Researcher: The target is a PRD domain-containing protein from Atopobiaceae. Its site is largely helical, with a hydrophobic patch bordered by charged residues.

Target sequence: MERDELDERIEVLRSCGFVDDAQARELEGMAEALVRECGVSRESEVLATLVTHVAAALRRVREGEPITPLAPETLQDVRESPVYEEALRIQRELLDIISTELPDAEKDFVLVHVGGLLLSQANE

Starting minibinder, 83 residues: GIESLARAYRRIRRMSLEQAQRFLRRLEKRTTDPKLLKEVKKALKKLEKAEGDRRARLLVEIMLAMILDKYHAEAQKVLEELQ

Computed backbone of the complex, before any changes:
Amino acid sequence: MERDELDERIEVLRSCGFVDDAQARELEGMAEALVRECGVSRESEVLATLVTHVAAALRRVREGEPITPLAPETLQDVRESPVYEEALRIQRELLDIISTELPDAEKDFVLVHVGGLLLSQANE
Amino acid sequence: GIESLARAYRRIRRMSLEQAQRFLRRLEKRTTDPKLLKEVKKALKKLEKAEGDRRARLLVEIMLAMILDKYHAEAQKVLEELQ
């Protein structure tokens, strides 16, 4: 069913060992929070990307593999955007759902993805 | 910037199997990073089994997105070359 693409993505992430059962439920909760808070469709490409990115971040933390930090100009784009304060609020909510403490570089990636999501909604 | 990154993830999600293969083979050819090369080869191997298998196709997409997460500068350059 087309409406279950996000659920299928999370199931692939779980069954292939990227996240465990508890983390998969956290990703589902995160996606639900974004649908509720931002009014995005479950079929949103940006939502799917955010879910995948957080799953990848959780795997990187588990395996001790830090990411390369985002370029400073990409972070500055978010800070200068009209959605910055909303993106920070939502980022905080999402990080509270995820029980694993993420490093700052990963939190920055979440912020950029949330900012991108909010900007895509504003352009509708 | 943020739009360029969003565009890259959108392209990754929308790739056909042929487009994914071209992307991965171009990365394989360009990179000198042995860790990236290892990930590219893993993704190419999974891609061989993705024809007609929706779950395997989704796994390849996820692997491509994870490559973009960790190696975004190199991946974006290859995406630009393939336009």

How do they meet?

Modeller: Binder helix 4 lies across target V12, L13, F18 and T52, while helix 1 reaches target E45, T49 and V112. All structures and binding outcomes here are computed, with no measurements behind them.

Researcher: What does M63L/K70R do to the binder? M63 has no stable partner, and K70 forms a salt bridge with target E65.

Modeller: Predicted binding is essentially unchanged, so the start remains the current lead. L63 grazes target F18, while R70 keeps the bridge and adds a backbone hydrogen bond with target T68. Either positive side chain seems to serve.

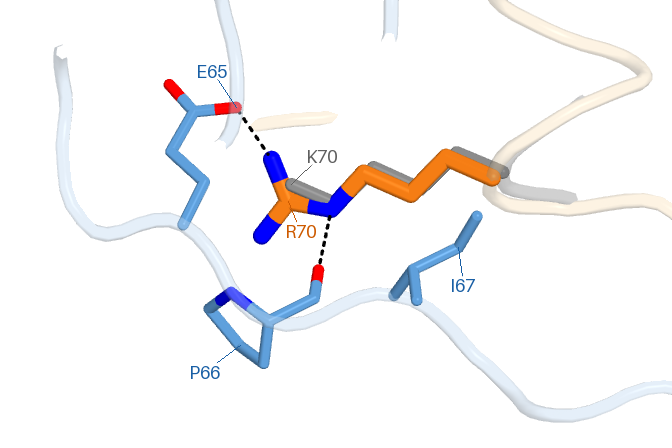
Binder K70R near target E65, P66 and I67, with the old side chain gray, the new one orange and target residues blue. Dashes in these pictures mark polar contacts in a single prediction; some don't hold up in repeat predictions, and the text doesn't count them.

Researcher: And R55P/A65Q? R55 brushes target E8, V12 and S15, and A65 only just reaches target T52.

Modeller: This variant is predicted to strengthen binding and becomes the current lead. P55 skims target V12, while Q65 rests against target T49 and T52 and hydrogen-bonds to the T49 backbone. Binder R54 gains a bridge to target E5, though binder D69 loses its bridge to target R60. Glutamine plausibly fills space that alanine leaves empty, but the mutations share the credit.

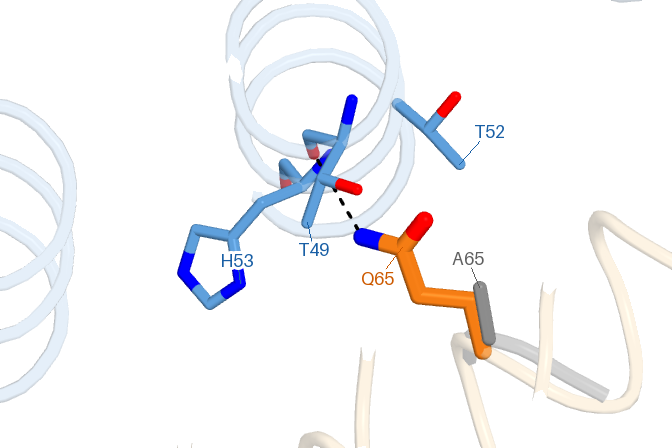
Binder A65Q beside target T49, T52 and H53.

Researcher: What about R10K/E61L? Binder R10 grazes target E45, and E61 pairs with target R9.

Modeller: It comes out behind in the prediction and is dropped. Neither new residue holds a contact. Losing the charge pair with target R9 probably costs more than binder R13 recovers through new bonds to target E45 and T49.

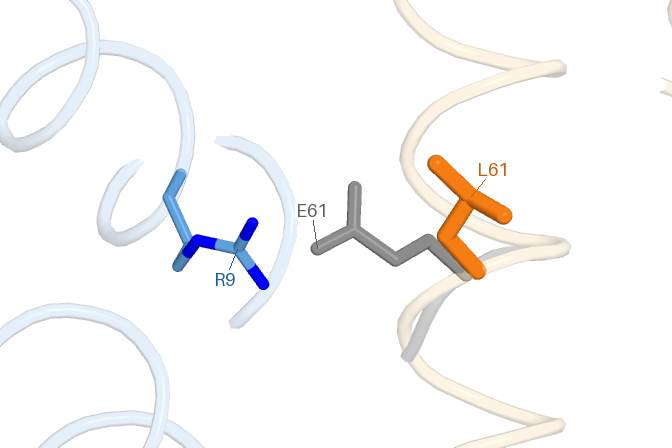
Binder E61L beside target R9.

Researcher: How does P55D/I62H fare? P55 skims target V12, and I62 nestles among target V12, L13, F18 and T52.

Modeller: The modelled interaction gets far weaker. D55 presses against target V12, while H62 meets target R9, L13 and T52 but loses V12 and F18. A polar ring probably suits this hydrophobic patch poorly, though the aspartate may contribute.

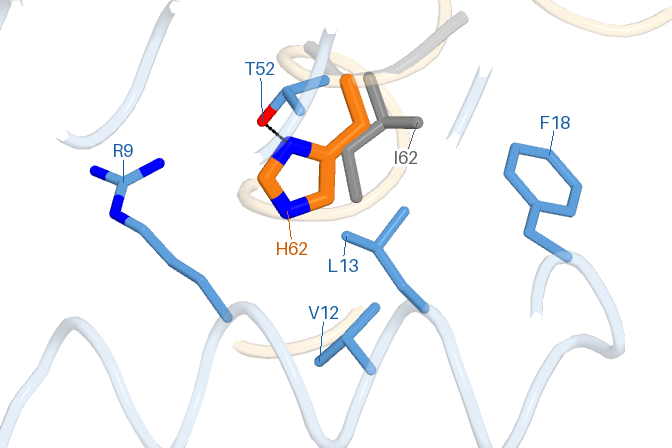
Binder I62H among target R9, V12, L13, F18 and T52.

Researcher: Take G1L/D69F. G1 lightly touches target T74 and D77, and D69 lies against target H53 and hydrogen-bonds to it.

Modeller: That pair is predicted to impair binding severely. L1 rests on target T74, and F69 on target H53 and F109, without the hydrogen bond. Binder I2 also loses its hold on target D77, and binder Y9 on target H113. The added hydrophobic contact apparently cannot replace the lost polar bonds, and either mutation could be responsible.

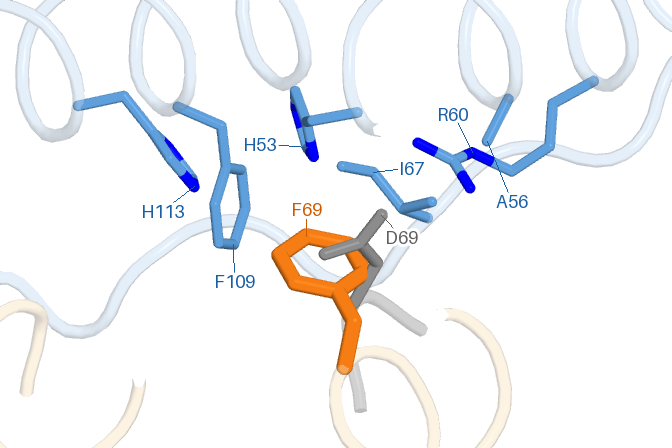
Binder D69F with target H53, R60, F109 and H113.

Researcher: What happens with K29Q/M66D? K29, on helix 2, has no lasting target contact, and M66 leans on target F18.

Modeller: The variant comes out ahead in the prediction, and both mutations join the current lead. Q29 remains unengaged, D66 forms a salt bridge with target R60, and binder K70 now rests against that arginine too. Charge pairing at the edge of the patch is the likelier explanation, although M66D is not tested alone.

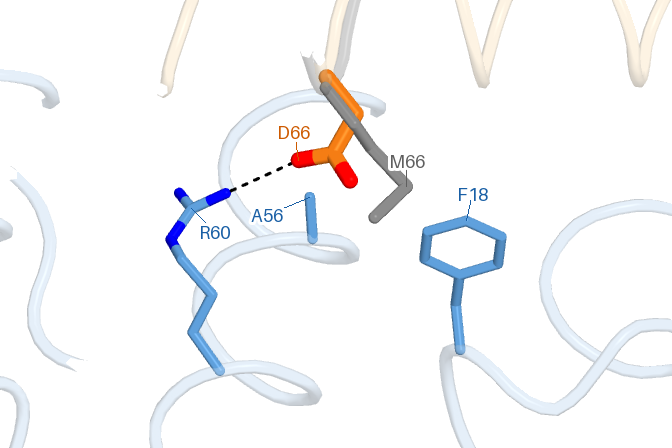
Binder M66D near target F18, A56 and R60.

Researcher: And I62E/D69R? I62 sits in the target's hydrophobic patch, and D69 bonds to target H53.

Modeller: Predicted binding is far weaker. The model cannot place this binder reliably, so its contacts are unknown. Burying a carboxylate in the patch and bringing arginine near target R60 could both be costly.

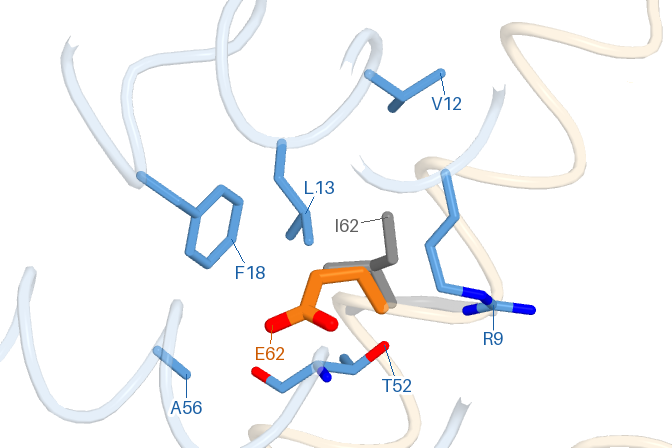
Binder I62E, laid onto the earlier design's pose, with target V12, L13, F18 and T52.

Researcher: What of L58A/L59M? L58 lies across target E8, R9 and V12, and L59 touches target C16.

Modeller: It is predicted to weaken binding, so the current lead stays. M59 retains target C16, but A58 reaches only target V12, and binder R54 loses its bridge to target E5. Alanine is probably too short to cover this surface.

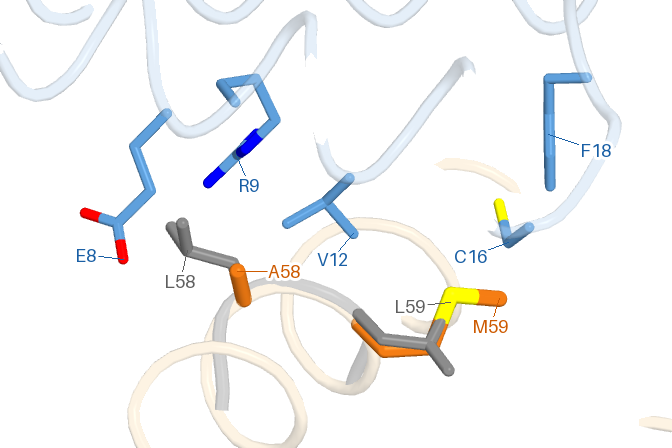
Binder L58A/L59M with target E8, R9, V12, C16 and F18.

Researcher: How about R54V/L58Q? R54 bridges to target E5 and E8, next to where L58 spans target E8, R9 and V12.

Modeller: Here the modelled interaction gets weaker. V54 hardly reaches target E8. Q58 hydrogen-bonds to target R9 and keeps V12, but lets go of E8. Reduced contact with this acidic stretch at both positions may explain the decline.

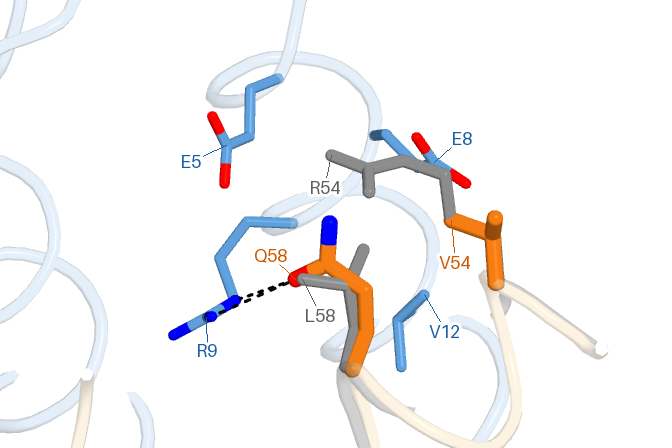
Binder R54V/L58Q with target E5, E8, R9 and V12.

Researcher: Consider P55R/D69E. P55 has a glancing contact with target V12, and D69 bonds to target H53.

Modeller: The prediction is level, and neither mutation is kept. R55 bridges to target E8 but sits near the like charge of target R3. E69 hydrogen-bonds to target H53 and H113 and bridges to target R60, while binder R54 loses target E5. Gains and losses may cancel.

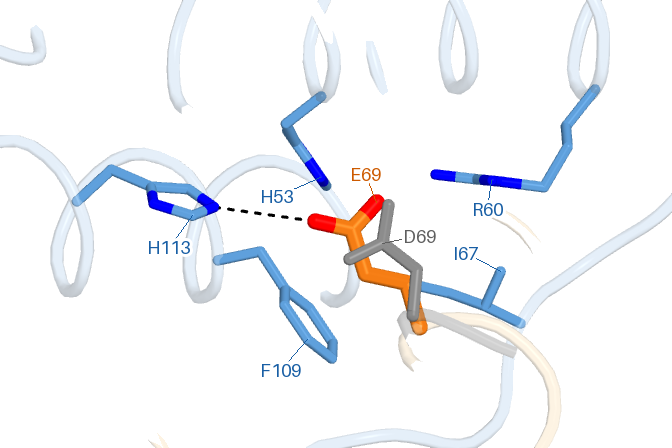
Binder D69E with target H53, R60, F109 and H113.

Researcher: And R54S/L58E? Again, R54 pairs with target E5 and E8, and L58 covers target E8, R9 and V12.

Modeller: This one comes out far behind in the prediction. S54 has no stable partner, while E58 bridges to target R9 and touches V12 but no longer E8. Removing a positive charge and adding a negative one probably sits badly beside the target's glutamates.

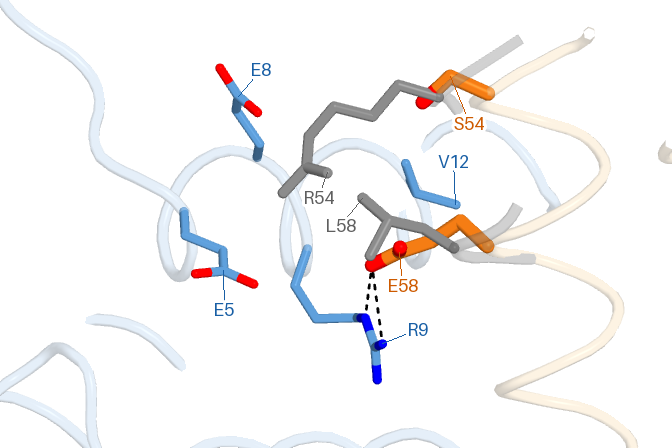
Binder R54S/L58E with target E5, E8, R9 and V12.

Researcher: What does Y9I/D69E do? Binder Y9 rests on target T49 and H113, and D69 on target H53.

Modeller: Modelled binding holds steady, leaving the current lead in place. I9 keeps only target T49, while E69 bonds to target H53 and H113 and touches F109. The tyrosine ring may be dispensable, or the glutamate may compensate for it.

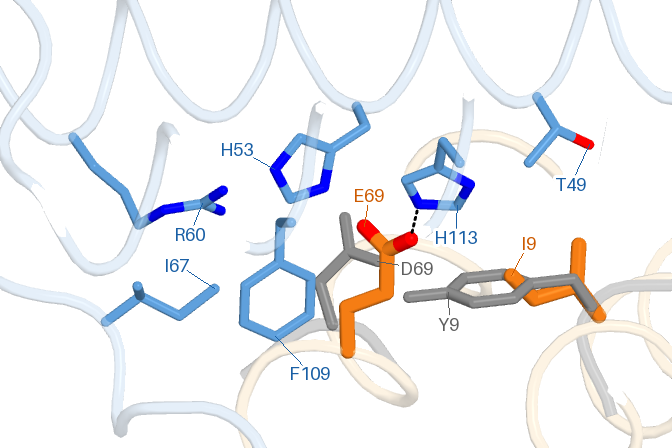
Binder Y9I/D69E with target T49, H53, F109 and H113.

Researcher: How does R14F/K70E compare? R14 pairs with target E45, and K70 pairs with target E65 while leaning on target R60.

Modeller: It is predicted to impair binding. F14 touches target E45 without a charge pair, although binder R10 supplies one. E70 bridges to target R59 but lies close to target E65, so attraction turning into repulsion is a plausible cause.

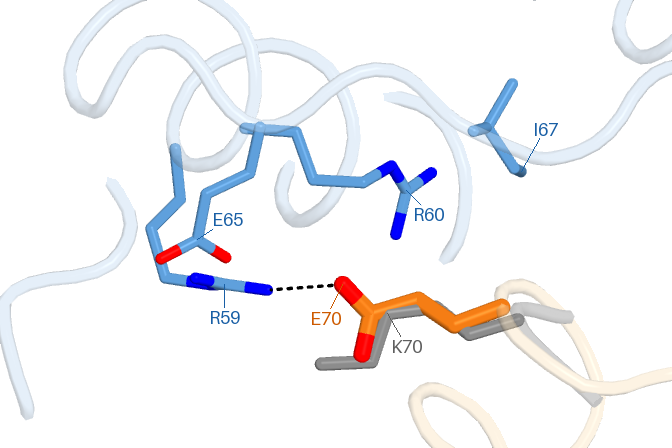
Binder K70E near target R59, R60, E65 and I67.

Researcher: And R54Q/D69E, where R54 bridges to target E5 and E8, and D69 bonds to target H53?

Modeller: There is no clear change in predicted binding, and the current lead stands. Q54 merely grazes target E8, and E69 again engages target H53, H113 and F109. Unless E69 masks their loss, the R54 bridges seem expendable, which suggests position 58 matters more in the earlier pairs.

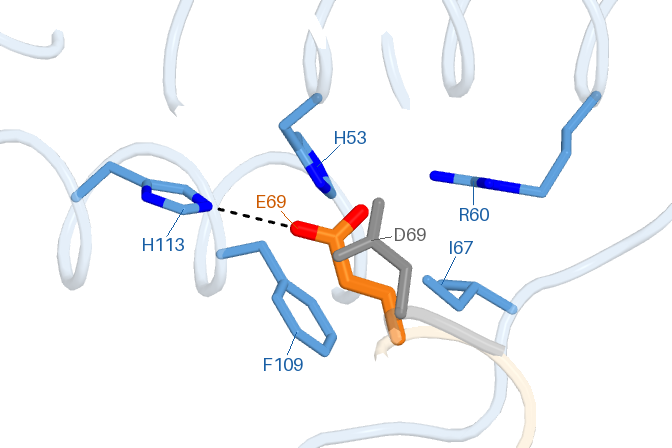
Binder D69E beside target H53, F109 and H113.

Researcher: What about I2W/A6M? I2 contacts target D77, V78 and V112, with a backbone hydrogen bond to D77, and A6 has no regular partner.

Modeller: The modelled interaction gets stronger, making this the current lead. W2 keeps those contacts, extends to target T74, S81, G115 and L119, and hydrogen-bonds to the backbone of target V112. M6 also settles against V112. The larger side chains probably fill this surface better, with the indole offering both bulk and a hydrogen-bond donor, but their effects cannot be separated.

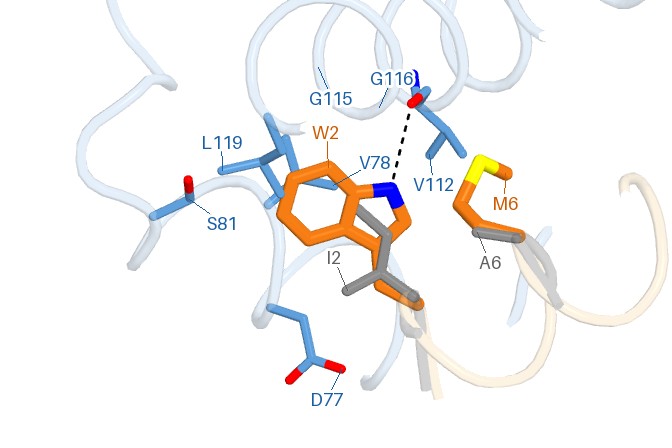
Binder I2W/A6M with target D77, V78, S81, V112, G115 and L119.

Researcher: Take L58K/Q65H. L58 spans target E8, R9 and V12, and Q65 contacts target T49 and T52, bonding to the T49 backbone.

Modeller: It roughly ties in the prediction and is not adopted. K58 preserves the packing and bridges to target E5, though it approaches the positive target R9. H65 keeps its neighbours but hydrogen-bonds to target H53 instead. Lysine's long hydrocarbon stem may stand in for leucine.

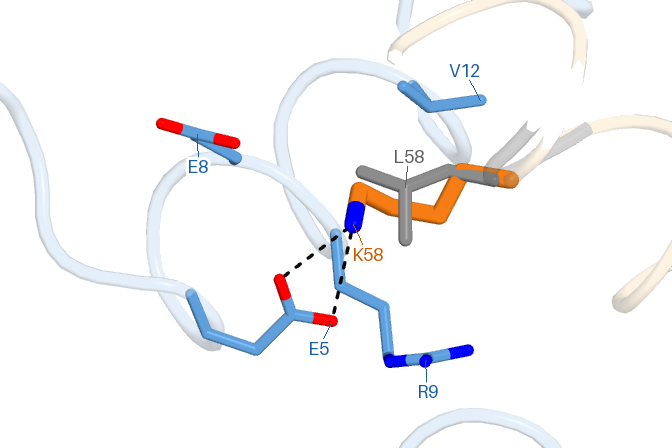
Binder L58K with target E5, E8, R9 and V12.

Researcher: And M6F/E61R? M6 touches target V112, and E61 pairs with target R9.

Modeller: This variant is predicted to weaken binding. F6 spreads over target V112, H113 and G116, but R61 finds no stable partner. As with E61L, the lost bridge to target R9 is the likely cost, though neither variant changes position 61 alone.

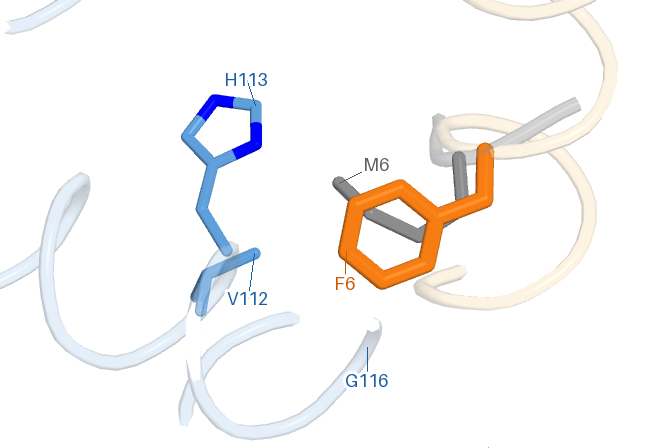
Binder M6F beside target V112, H113 and G116.

Researcher: Which design is best overall?

Modeller: The one carrying I2W/A6M/K29Q/R55P/A65Q/M66D. It comes out far ahead of the start in the prediction, with a confidently modelled interface.

Its sequence: GWESLMRAYRRIRRMSLEQAQRFLRRLEQRTTDPKLLKEVKKALKKLEKAEGDRPARLLVEIMLQDILDKYHAEAQKVLEELQ

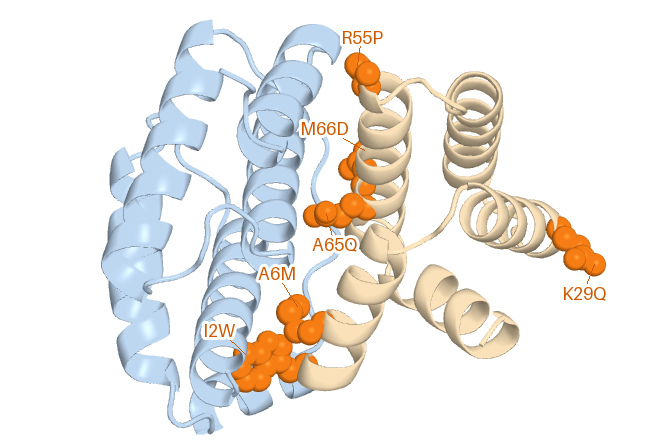
The whole final complex, with the target pale blue, the binder pale orange and side chains that differ from the start as orange spheres.

Researcher: What does this target want from a binder?

Modeller: The mutations come in pairs, so preferences at single positions are inferences. On binder helix 4, the predictions favor hydrophobic I62 against target V12, L13 and F18, and a long side chain at 58, leucine or lysine, across target E8, R9 and V12. Around that core they favor complementary charges: binder E61 with target R9, binder D66 with target R60, and lysine or arginine at 70 with target E65. Hydrogen-bonding residues suit the target's T49 and H53 region, namely glutamine or histidine at 65 and aspartate or glutamate at 69. On helix 1, they favor bulky W2 together with M6 around target V112.

The changes to avoid are polar or charged residues at binder position 62, alanine, glutamine or especially glutamate at 58, loss of the acid at 61, phenylalanine or arginine at 69, and a negative charge at 70.